Scientist: The binder covers a patch of loops and a short helical stretch on a 4Fe-4S dicluster domain-containing protein from Comamonadaceae.

The target sequence is: MPDHLSKRTAVLPVIARNLCTGCGWCVAACPDHLLVLEVDGQRRKAAELPRPELCPGCGKCLPVCNFRAIRLVKRSAQVPAGGP

The starting minibinder, 93 residues long, is: GPSHNYQRLILRKFKDKNGKEYTMKILAHYDPYEPGILIIAFQLIDKNGNVLISHRIQLDLNKSEIKSIDDVDKIVEKAREIVKKELGLDLVQ

Predicted starting complex, target first:
């Protein structure tokens, strides 16, 4: 069925929370607005992908991360938030 | 890559008082969503590659001593202050 449009790739971005500085560039680069930078009170924490099932896996977030906090990993159908 | 907002990547090497070595990696950039906001995002990395702290500082350019991404020494000093406060490390060059 062509409605499984081949825009989806086999990969999802996973953010290593301890490496992420919270700079925000990956959020700005996401064309589908799926990455968020939430705060834990006053300051933004690590970037997150709360709805990984909606991500097409385009990878545009990876090259804008200057801290190497993002890796592309193979999809899991059972990962509802931000990857392993 | 380059953005429509100017950014500056700063690398600095430091030692603590015991001679242990660290690298600080700083990305200073203007917030792509809110004009007049400077973001200073940094990691402190030990000799083995372990990231000891990842931190973000957000400054209003109108209210800060730091007025641009070109204020490199002030940006580095702000990050050093956070490291001292959070980790108890006095970083020297």
């Amino acid at each position: 069925m062509p409605d499984h449009l081949s825009k989806r790739t086999a990969v999802l971005p996973v953010i290593a929370r301890n490496l992420c500085t919270g700079c925000g560039w990956c959020v700005a680069a996401c064309p589908d607005h799926l990455l968020v930078l939430e705060v834990d009170g006053q300051r933004r924490k690590a970037a997150e992908l709360p709805r990984p099932e909606l991500c097409p896996g385009c990878g545009k977030c990876l090259p804008v991360c200057n801290f190497r906090a993002i890796r592309l990993v193979k999809r899991s159908a059972q990962v509802p938030a931000g990857g392993p | 890559g380059p953005s429509h907002n100017y950014q500056r990547l700063i690398l600095r090497k430091f030692k603590d008082k015991n001679g242990k070595e660290y690298t600080m990696k700083i990305l200073a950039h203007y917030d792509p969503y809110e004009p007049g906001i400077l973001i200073i995002a940094f990691q402190l990395i030990d000799k083995n590659g372990n990231v000891l702290i990842s931190h973000r500082i957000q400054l209003d350019l109108n209210k800060s001593e730091i007025k641009s991404i070109d204020d490199v020494d002030k940006i580095v000093e702000k990050a050093r202050e956070i490291v001292k406060k959070e980790l108890g490390l006095d970083l020297v060059q």

Colleague: Every structure and binding outcome here comes from computation rather than measurement. Each variant builds on the best design so far.

Scientist: Binder A41 rests against target T21, C23 and F67. Binder R56 hydrogen-bonds to the target's G22 backbone, close to its like-charged R44. Would A41P with R56V be a step backward?

Colleague: Yes, predicted binding worsens greatly, and no reliable pose emerges. Proline may disrupt the binder's third strand, but the two edits cannot be separated.

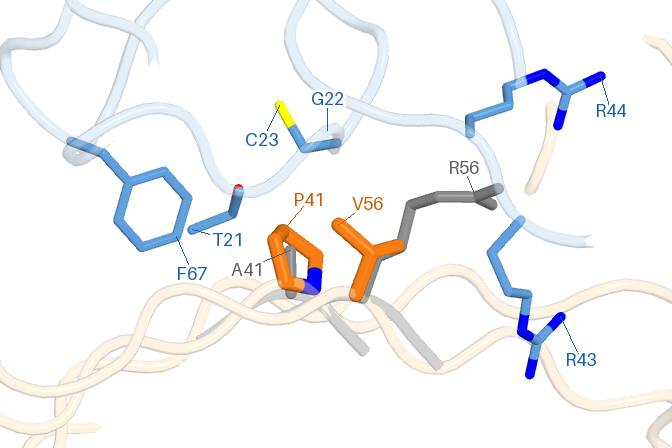
A41P and R56V overlaid on the earlier pose near target T21, C23, R44 and F67, with old side chains gray, new ones orange and target residues blue. Dashes in these pictures mark polar contacts in a single prediction; the description keeps to bonds found in a majority of the models.

Scientist: Does R56D alone, replacing that arginine beside target G22 and R44, strengthen predicted binding?

Colleague: No, modelled binding gets weaker and the placement becomes uncertain. An acid might attract target R44, but perhaps suits the nearby backbone carbonyls poorly.

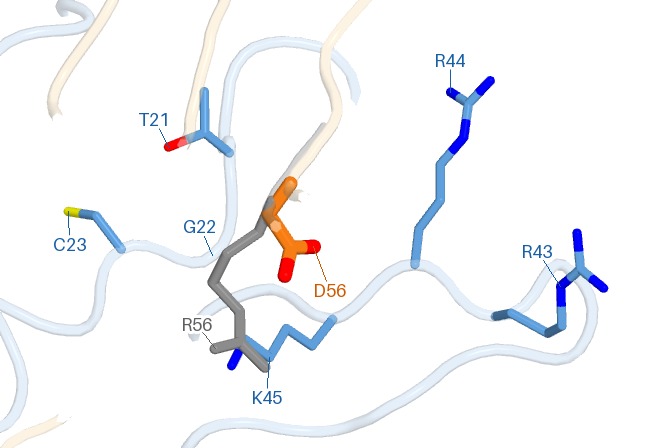
R56D near target T21, G22 and R44.

Scientist: Binder V51, in a loop, leans on target L19. Predict the effect of V51I on complex formation.

Colleague: It is predicted to be strongly disfavoured, with no dependable pose. There may be little room for an extra carbon.

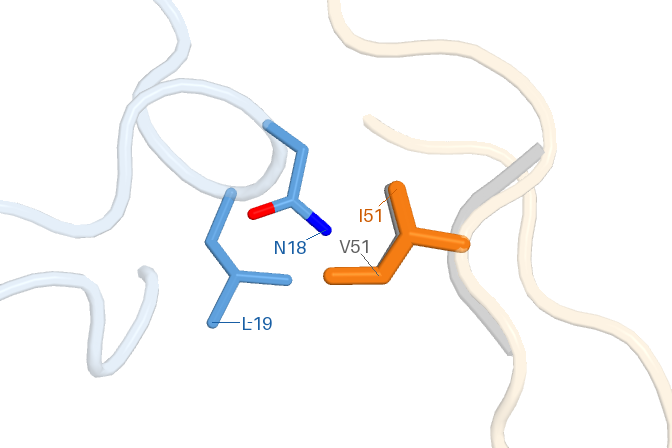
V51I overlaid on the earlier pose beside target N18 and L19.

Scientist: Binder K15 has no steady target contact, while R56 meets target G22 and R44. True or false: K15R with R56S weakens predicted binding.

Colleague: False, it is predicted to bind much more strongly, and both edits carry forward. Binder S56 hydrogen-bonds to the backbone of target T21 and G22, including a backbone-to-backbone bond with T21. Binder I53 gains contact with target R44, and S54 with target L19. A small, neutral serine plausibly lets the fourth strand approach, though its effect is not isolated.

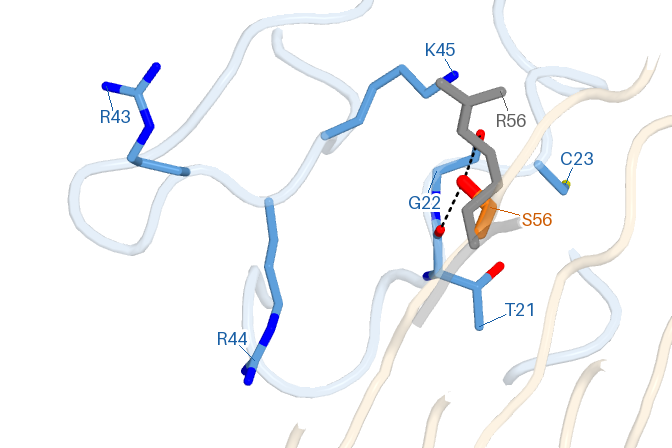
R56S near target T21, G22 and R44.

Scientist: On the binder's second strand, K25 bonds to the target's N66 backbone and touches F67, while L27 covers target C23, N66 and F67. Would K25R with L27A be a step backward?

Colleague: Yes, computed binding worsens. The arginine keeps the lysine's contacts, but the alanine misses target C23, and binder Y6 and Q7 lose their contacts with target W25. Reduced packing may be responsible.

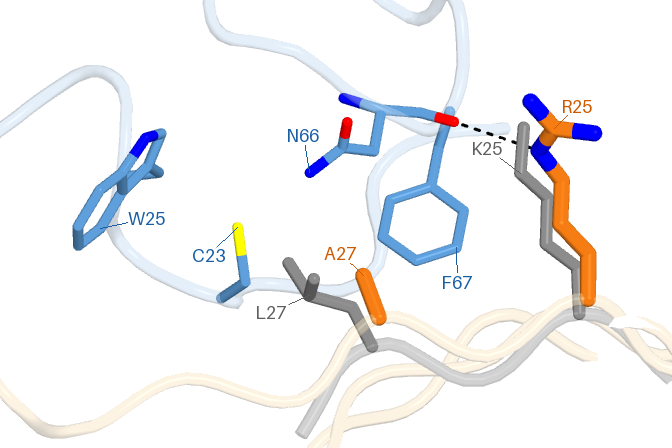
K25R and L27A near target C23, W25, N66 and F67.

Scientist: Binder V51 touches target L19, and S56 bonds to target T21 and G22. Does V51L with S56E strengthen modelled binding?

Colleague: No, predicted binding gets much weaker, without a trustworthy pose. Both side chains grow, so either could crowd the interface.

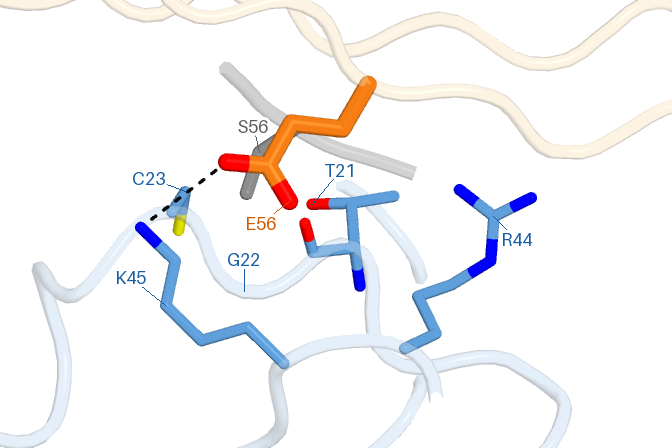
S56E near target T21, G22 and R44.

Scientist: Binder H29 bonds to the target's C23 backbone and touches C23 and W25. In the binder's helix, E86 forms a salt bridge with target R44. What is the prediction for H29L with E86F?

Colleague: Complex formation is predicted to be disfavoured. The leucine retains only target W25, the phenylalanine finds no steady partner, and binder I53 leaves target R44. Losing either polar interaction could matter.

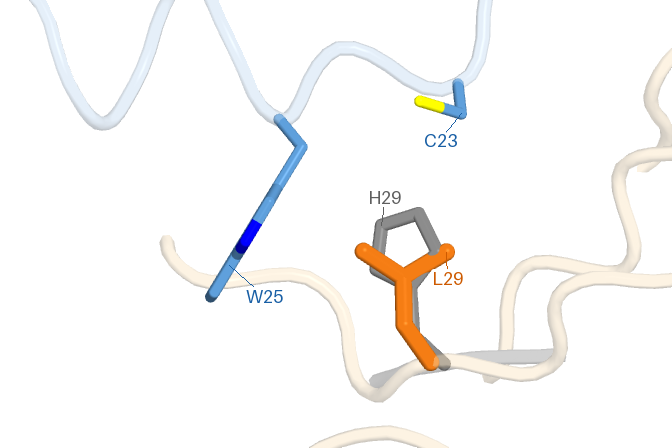
H29L beside target C23 and W25.

Scientist: Binder S54 bonds to the backbone of target N18 and L19 and touches L19 and T21. True or false: S54P weakens predicted binding.

Colleague: False, modelled binding strengthens, and the edit is kept. Proline gives up those hydrogen bonds and nestles against target L19, C20 and T21. Its rigid ring probably fits this loop's shape.

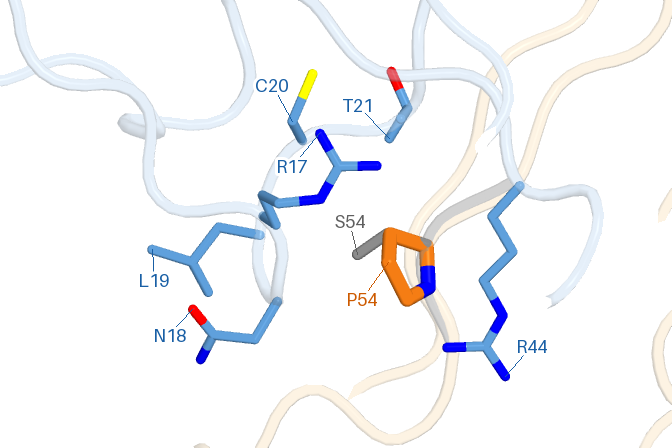
S54P near target N18, L19, C20 and T21.

Scientist: Binder I39 grazes target C23, and P54 lies on target L19, C20 and T21. Would I39A with P54S be a step backward?

Colleague: Yes, predicted binding worsens sharply. Serine regains its hydrogen bonds but packs only against target T21, and the alanine has no steady contact. Undoing the proline probably explains part of the loss, and I39A may add to it.

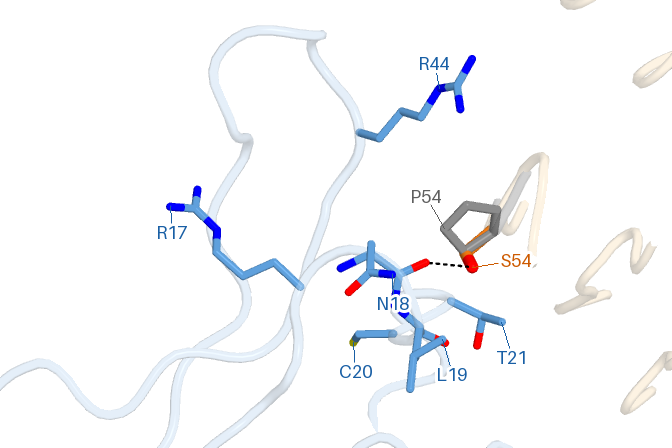
P54S near target N18, L19, C20 and T21.

Scientist: Does V51S, replacing the valine against target L19, strengthen predicted binding?

Colleague: No, binding is expected to weaken. Serine only brushes target N18 and L19, and binder P54 loses target C20. A small polar group seems a poor substitute for valine's hydrophobic contact.

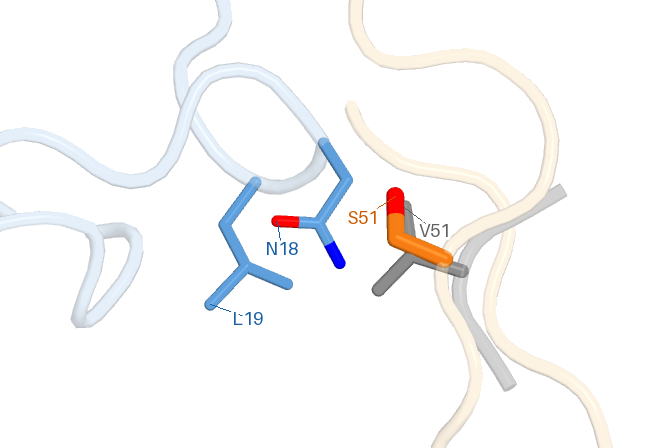
V51S beside target N18 and L19.

Scientist: Binder L9, on the first strand, just reaches target N66. Predict the outcome of L9I.

Colleague: It is predicted to leave complex formation about the same, and is not kept. Isoleucine also skims target N66, suggesting a peripheral position, although binder L27 and P32 lose some contact.

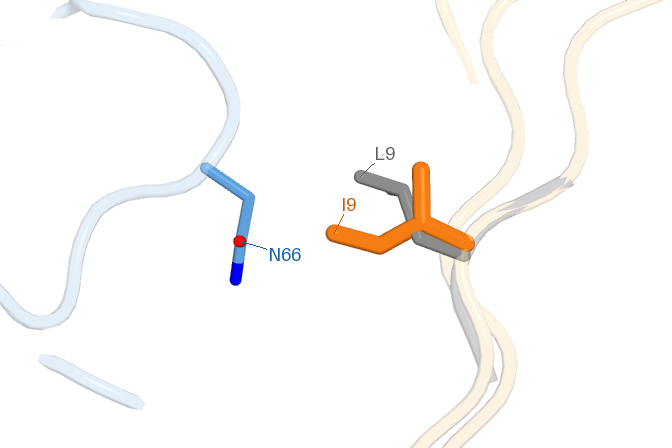
L9I beside target N66.

Scientist: Binder Y30 grazes target W25, while loop residue P32 sits on target W25 and A28. True or false: Y30V with P32Y weakens modelled binding.

Colleague: True, it is predicted to be weaker. The valine has no steady contact, and the new tyrosine keeps only target A28. Less coverage of target W25 is a plausible cause.

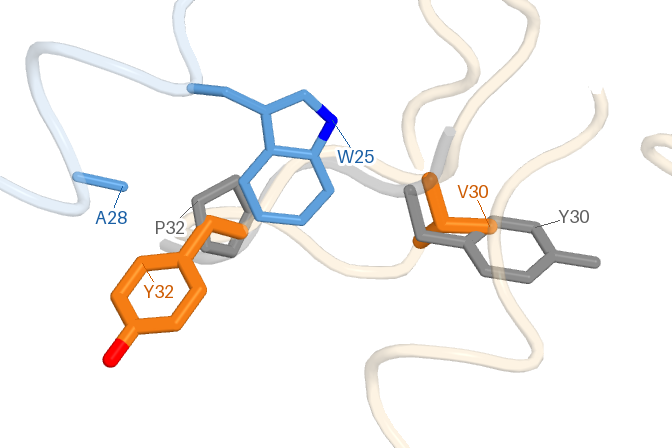
Y30V and P32Y near target W25 and A28.

Scientist: Binder L9 skims target N66, while K25 bonds to that residue's backbone and touches target F67. Would L9K with K25Y be a step backward?

Colleague: Yes, computed binding worsens. The new lysine hydrogen-bonds to target N66, and the tyrosine lies against N66 and F67 without the backbone bond. Target W25 gains a bond from binder H29 but loses binder Q7 and P32. The losses apparently outweigh the gains.

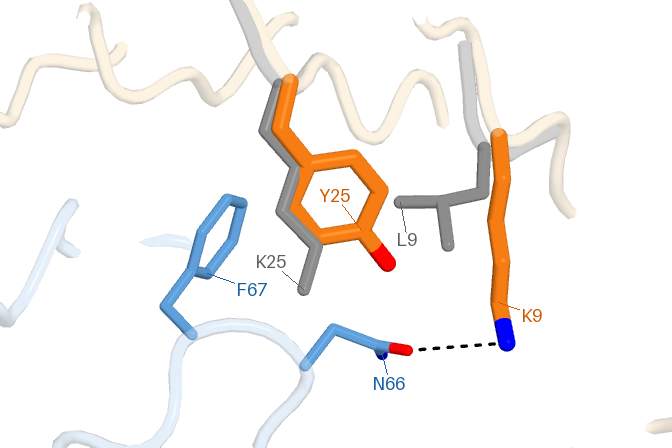
L9K and K25Y near target N66 and F67.

Scientist: With binder K25 on target N66 and F67, and V51 on target L19, does K25Y with V51E strengthen predicted binding?

Colleague: No, modelled binding gets far weaker, with no convincing placement. A charge beside hydrophobic target L19 may be costly, though the tyrosine could contribute.

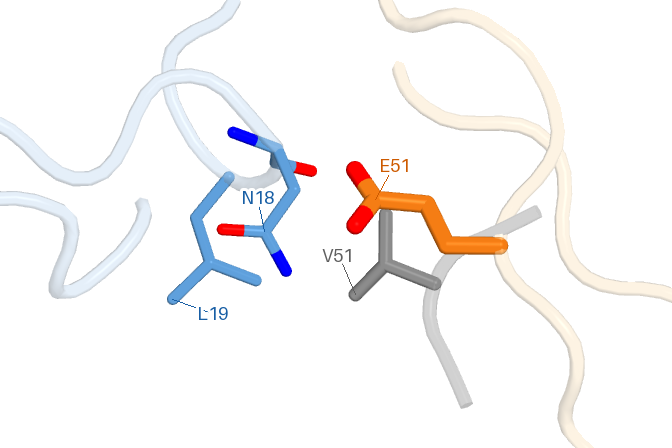
V51E beside target N18 and L19.

Scientist: Binder loop residue Y33 touches target A28, while I45, on the third strand, has no steady target contact. Predict the outcome of Y33F with I45F.

Colleague: Complex formation is predicted to be favoured, and both edits stay. Binder F33 covers target V27 and A28, while F45 still lacks a partner. Binder I39, P54 and H55 gain target R44, N18 and R43, respectively. Dropping the hydroxyl may suit the nonpolar helical patch, but I45F could act indirectly.

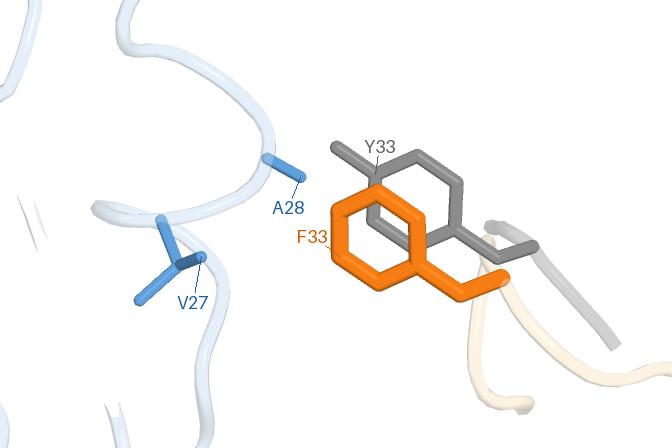
Y33F beside target V27 and A28.

Scientist: Binder P54 now touches target N18 through T21. True or false: P54M weakens predicted binding.

Colleague: True, computed binding becomes far weaker, and the pose is uncertain. Long, flexible methionine probably cannot reproduce proline's compact fit.

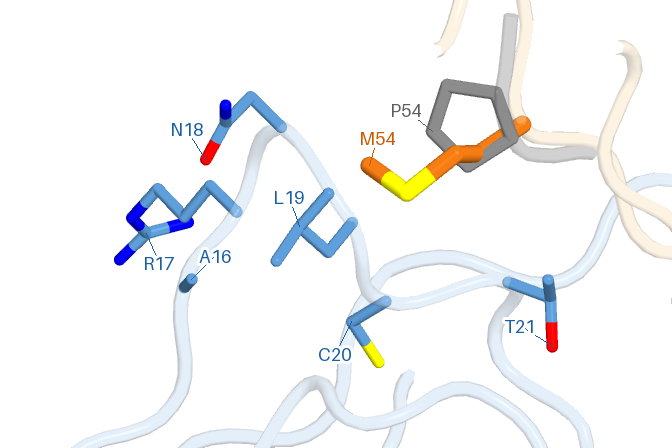
P54M overlaid on the earlier pose near target N18, L19, C20 and T21.

Scientist: Binder V51 touches target L19, and fourth-strand I57 touches target Q42. Would V51A with I57Y be a step backward?

Colleague: Yes, predicted binding worsens greatly. The alanine only grazes target N18 and L19, and the tyrosine has no steady contact. Either loss of packing could be responsible.

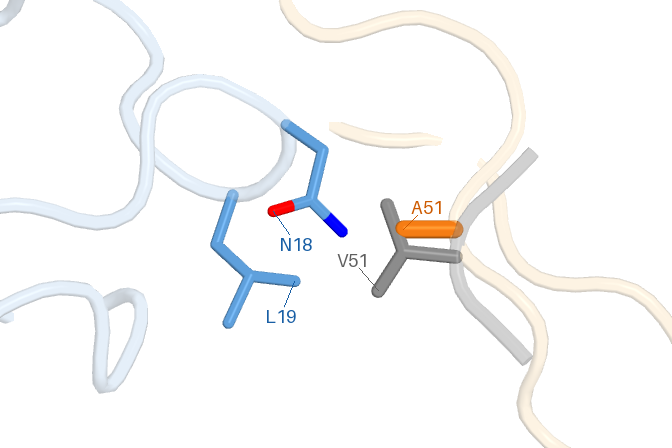
V51A beside target N18 and L19.

Scientist: Binder P32 rests on target W25. Does P32G strengthen modelled binding?

Colleague: No, predicted binding gets much weaker. Glycine makes no steady contact, and binder I39, P54 and H55 lose their recently gained ones. Removing the ring probably both uncovers target W25 and loosens the binder's loop.

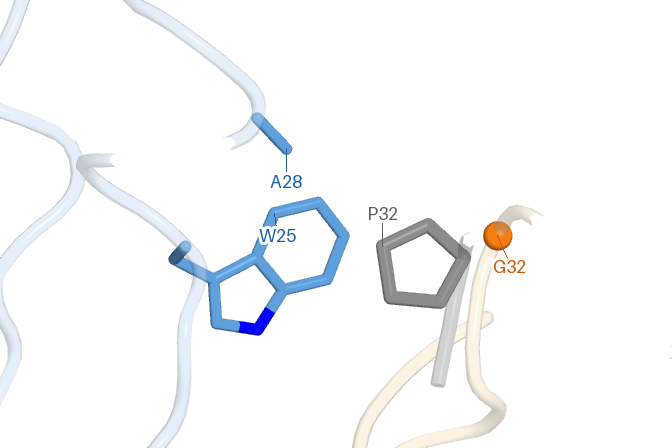
P32G near target W25 and A28.

Scientist: Which design is best overall?

Colleague: The one carrying K15R, Y33F, I45F, S54P and R56S, which is predicted to bind far better than the start, with a confidently modelled interface.

Its sequence is: GPSHNYQRLILRKFRDKNGKEYTMKILAHYDPFEPGILIIAFQLFDKNGNVLIPHSIQLDLNKSEIKSIDDVDKIVEKAREIVKKELGLDLVQ

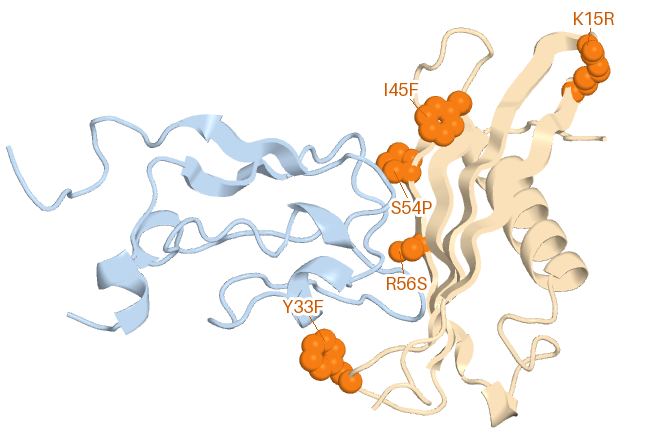
The final complex, with the target pale blue, the binder pale orange and changed side chains as orange spheres.

Scientist: What does this target want from a binder?

Colleague: The predictions favour a close fit along target N18 to G22: valine at binder position 51, proline at 54 and a small, neutral hydrogen-bonding residue at 56. Binder H55 to Q58 also line target Q42 to R44, partly through backbone hydrogen bonds.

On the target's W25, V27 and A28, they favour nonpolar rings at binder P32 and F33, though F33 is tested only alongside F45. Around target C23, W25, N66 and F67, the best design keeps hydrogen bonds from binder Q7, K25, H29 and Q43, with packing from L27 and A41.

The predictions argue against acids at binder position 56, replacing the prolines at 32 and 54, and changing the size or polarity of V51.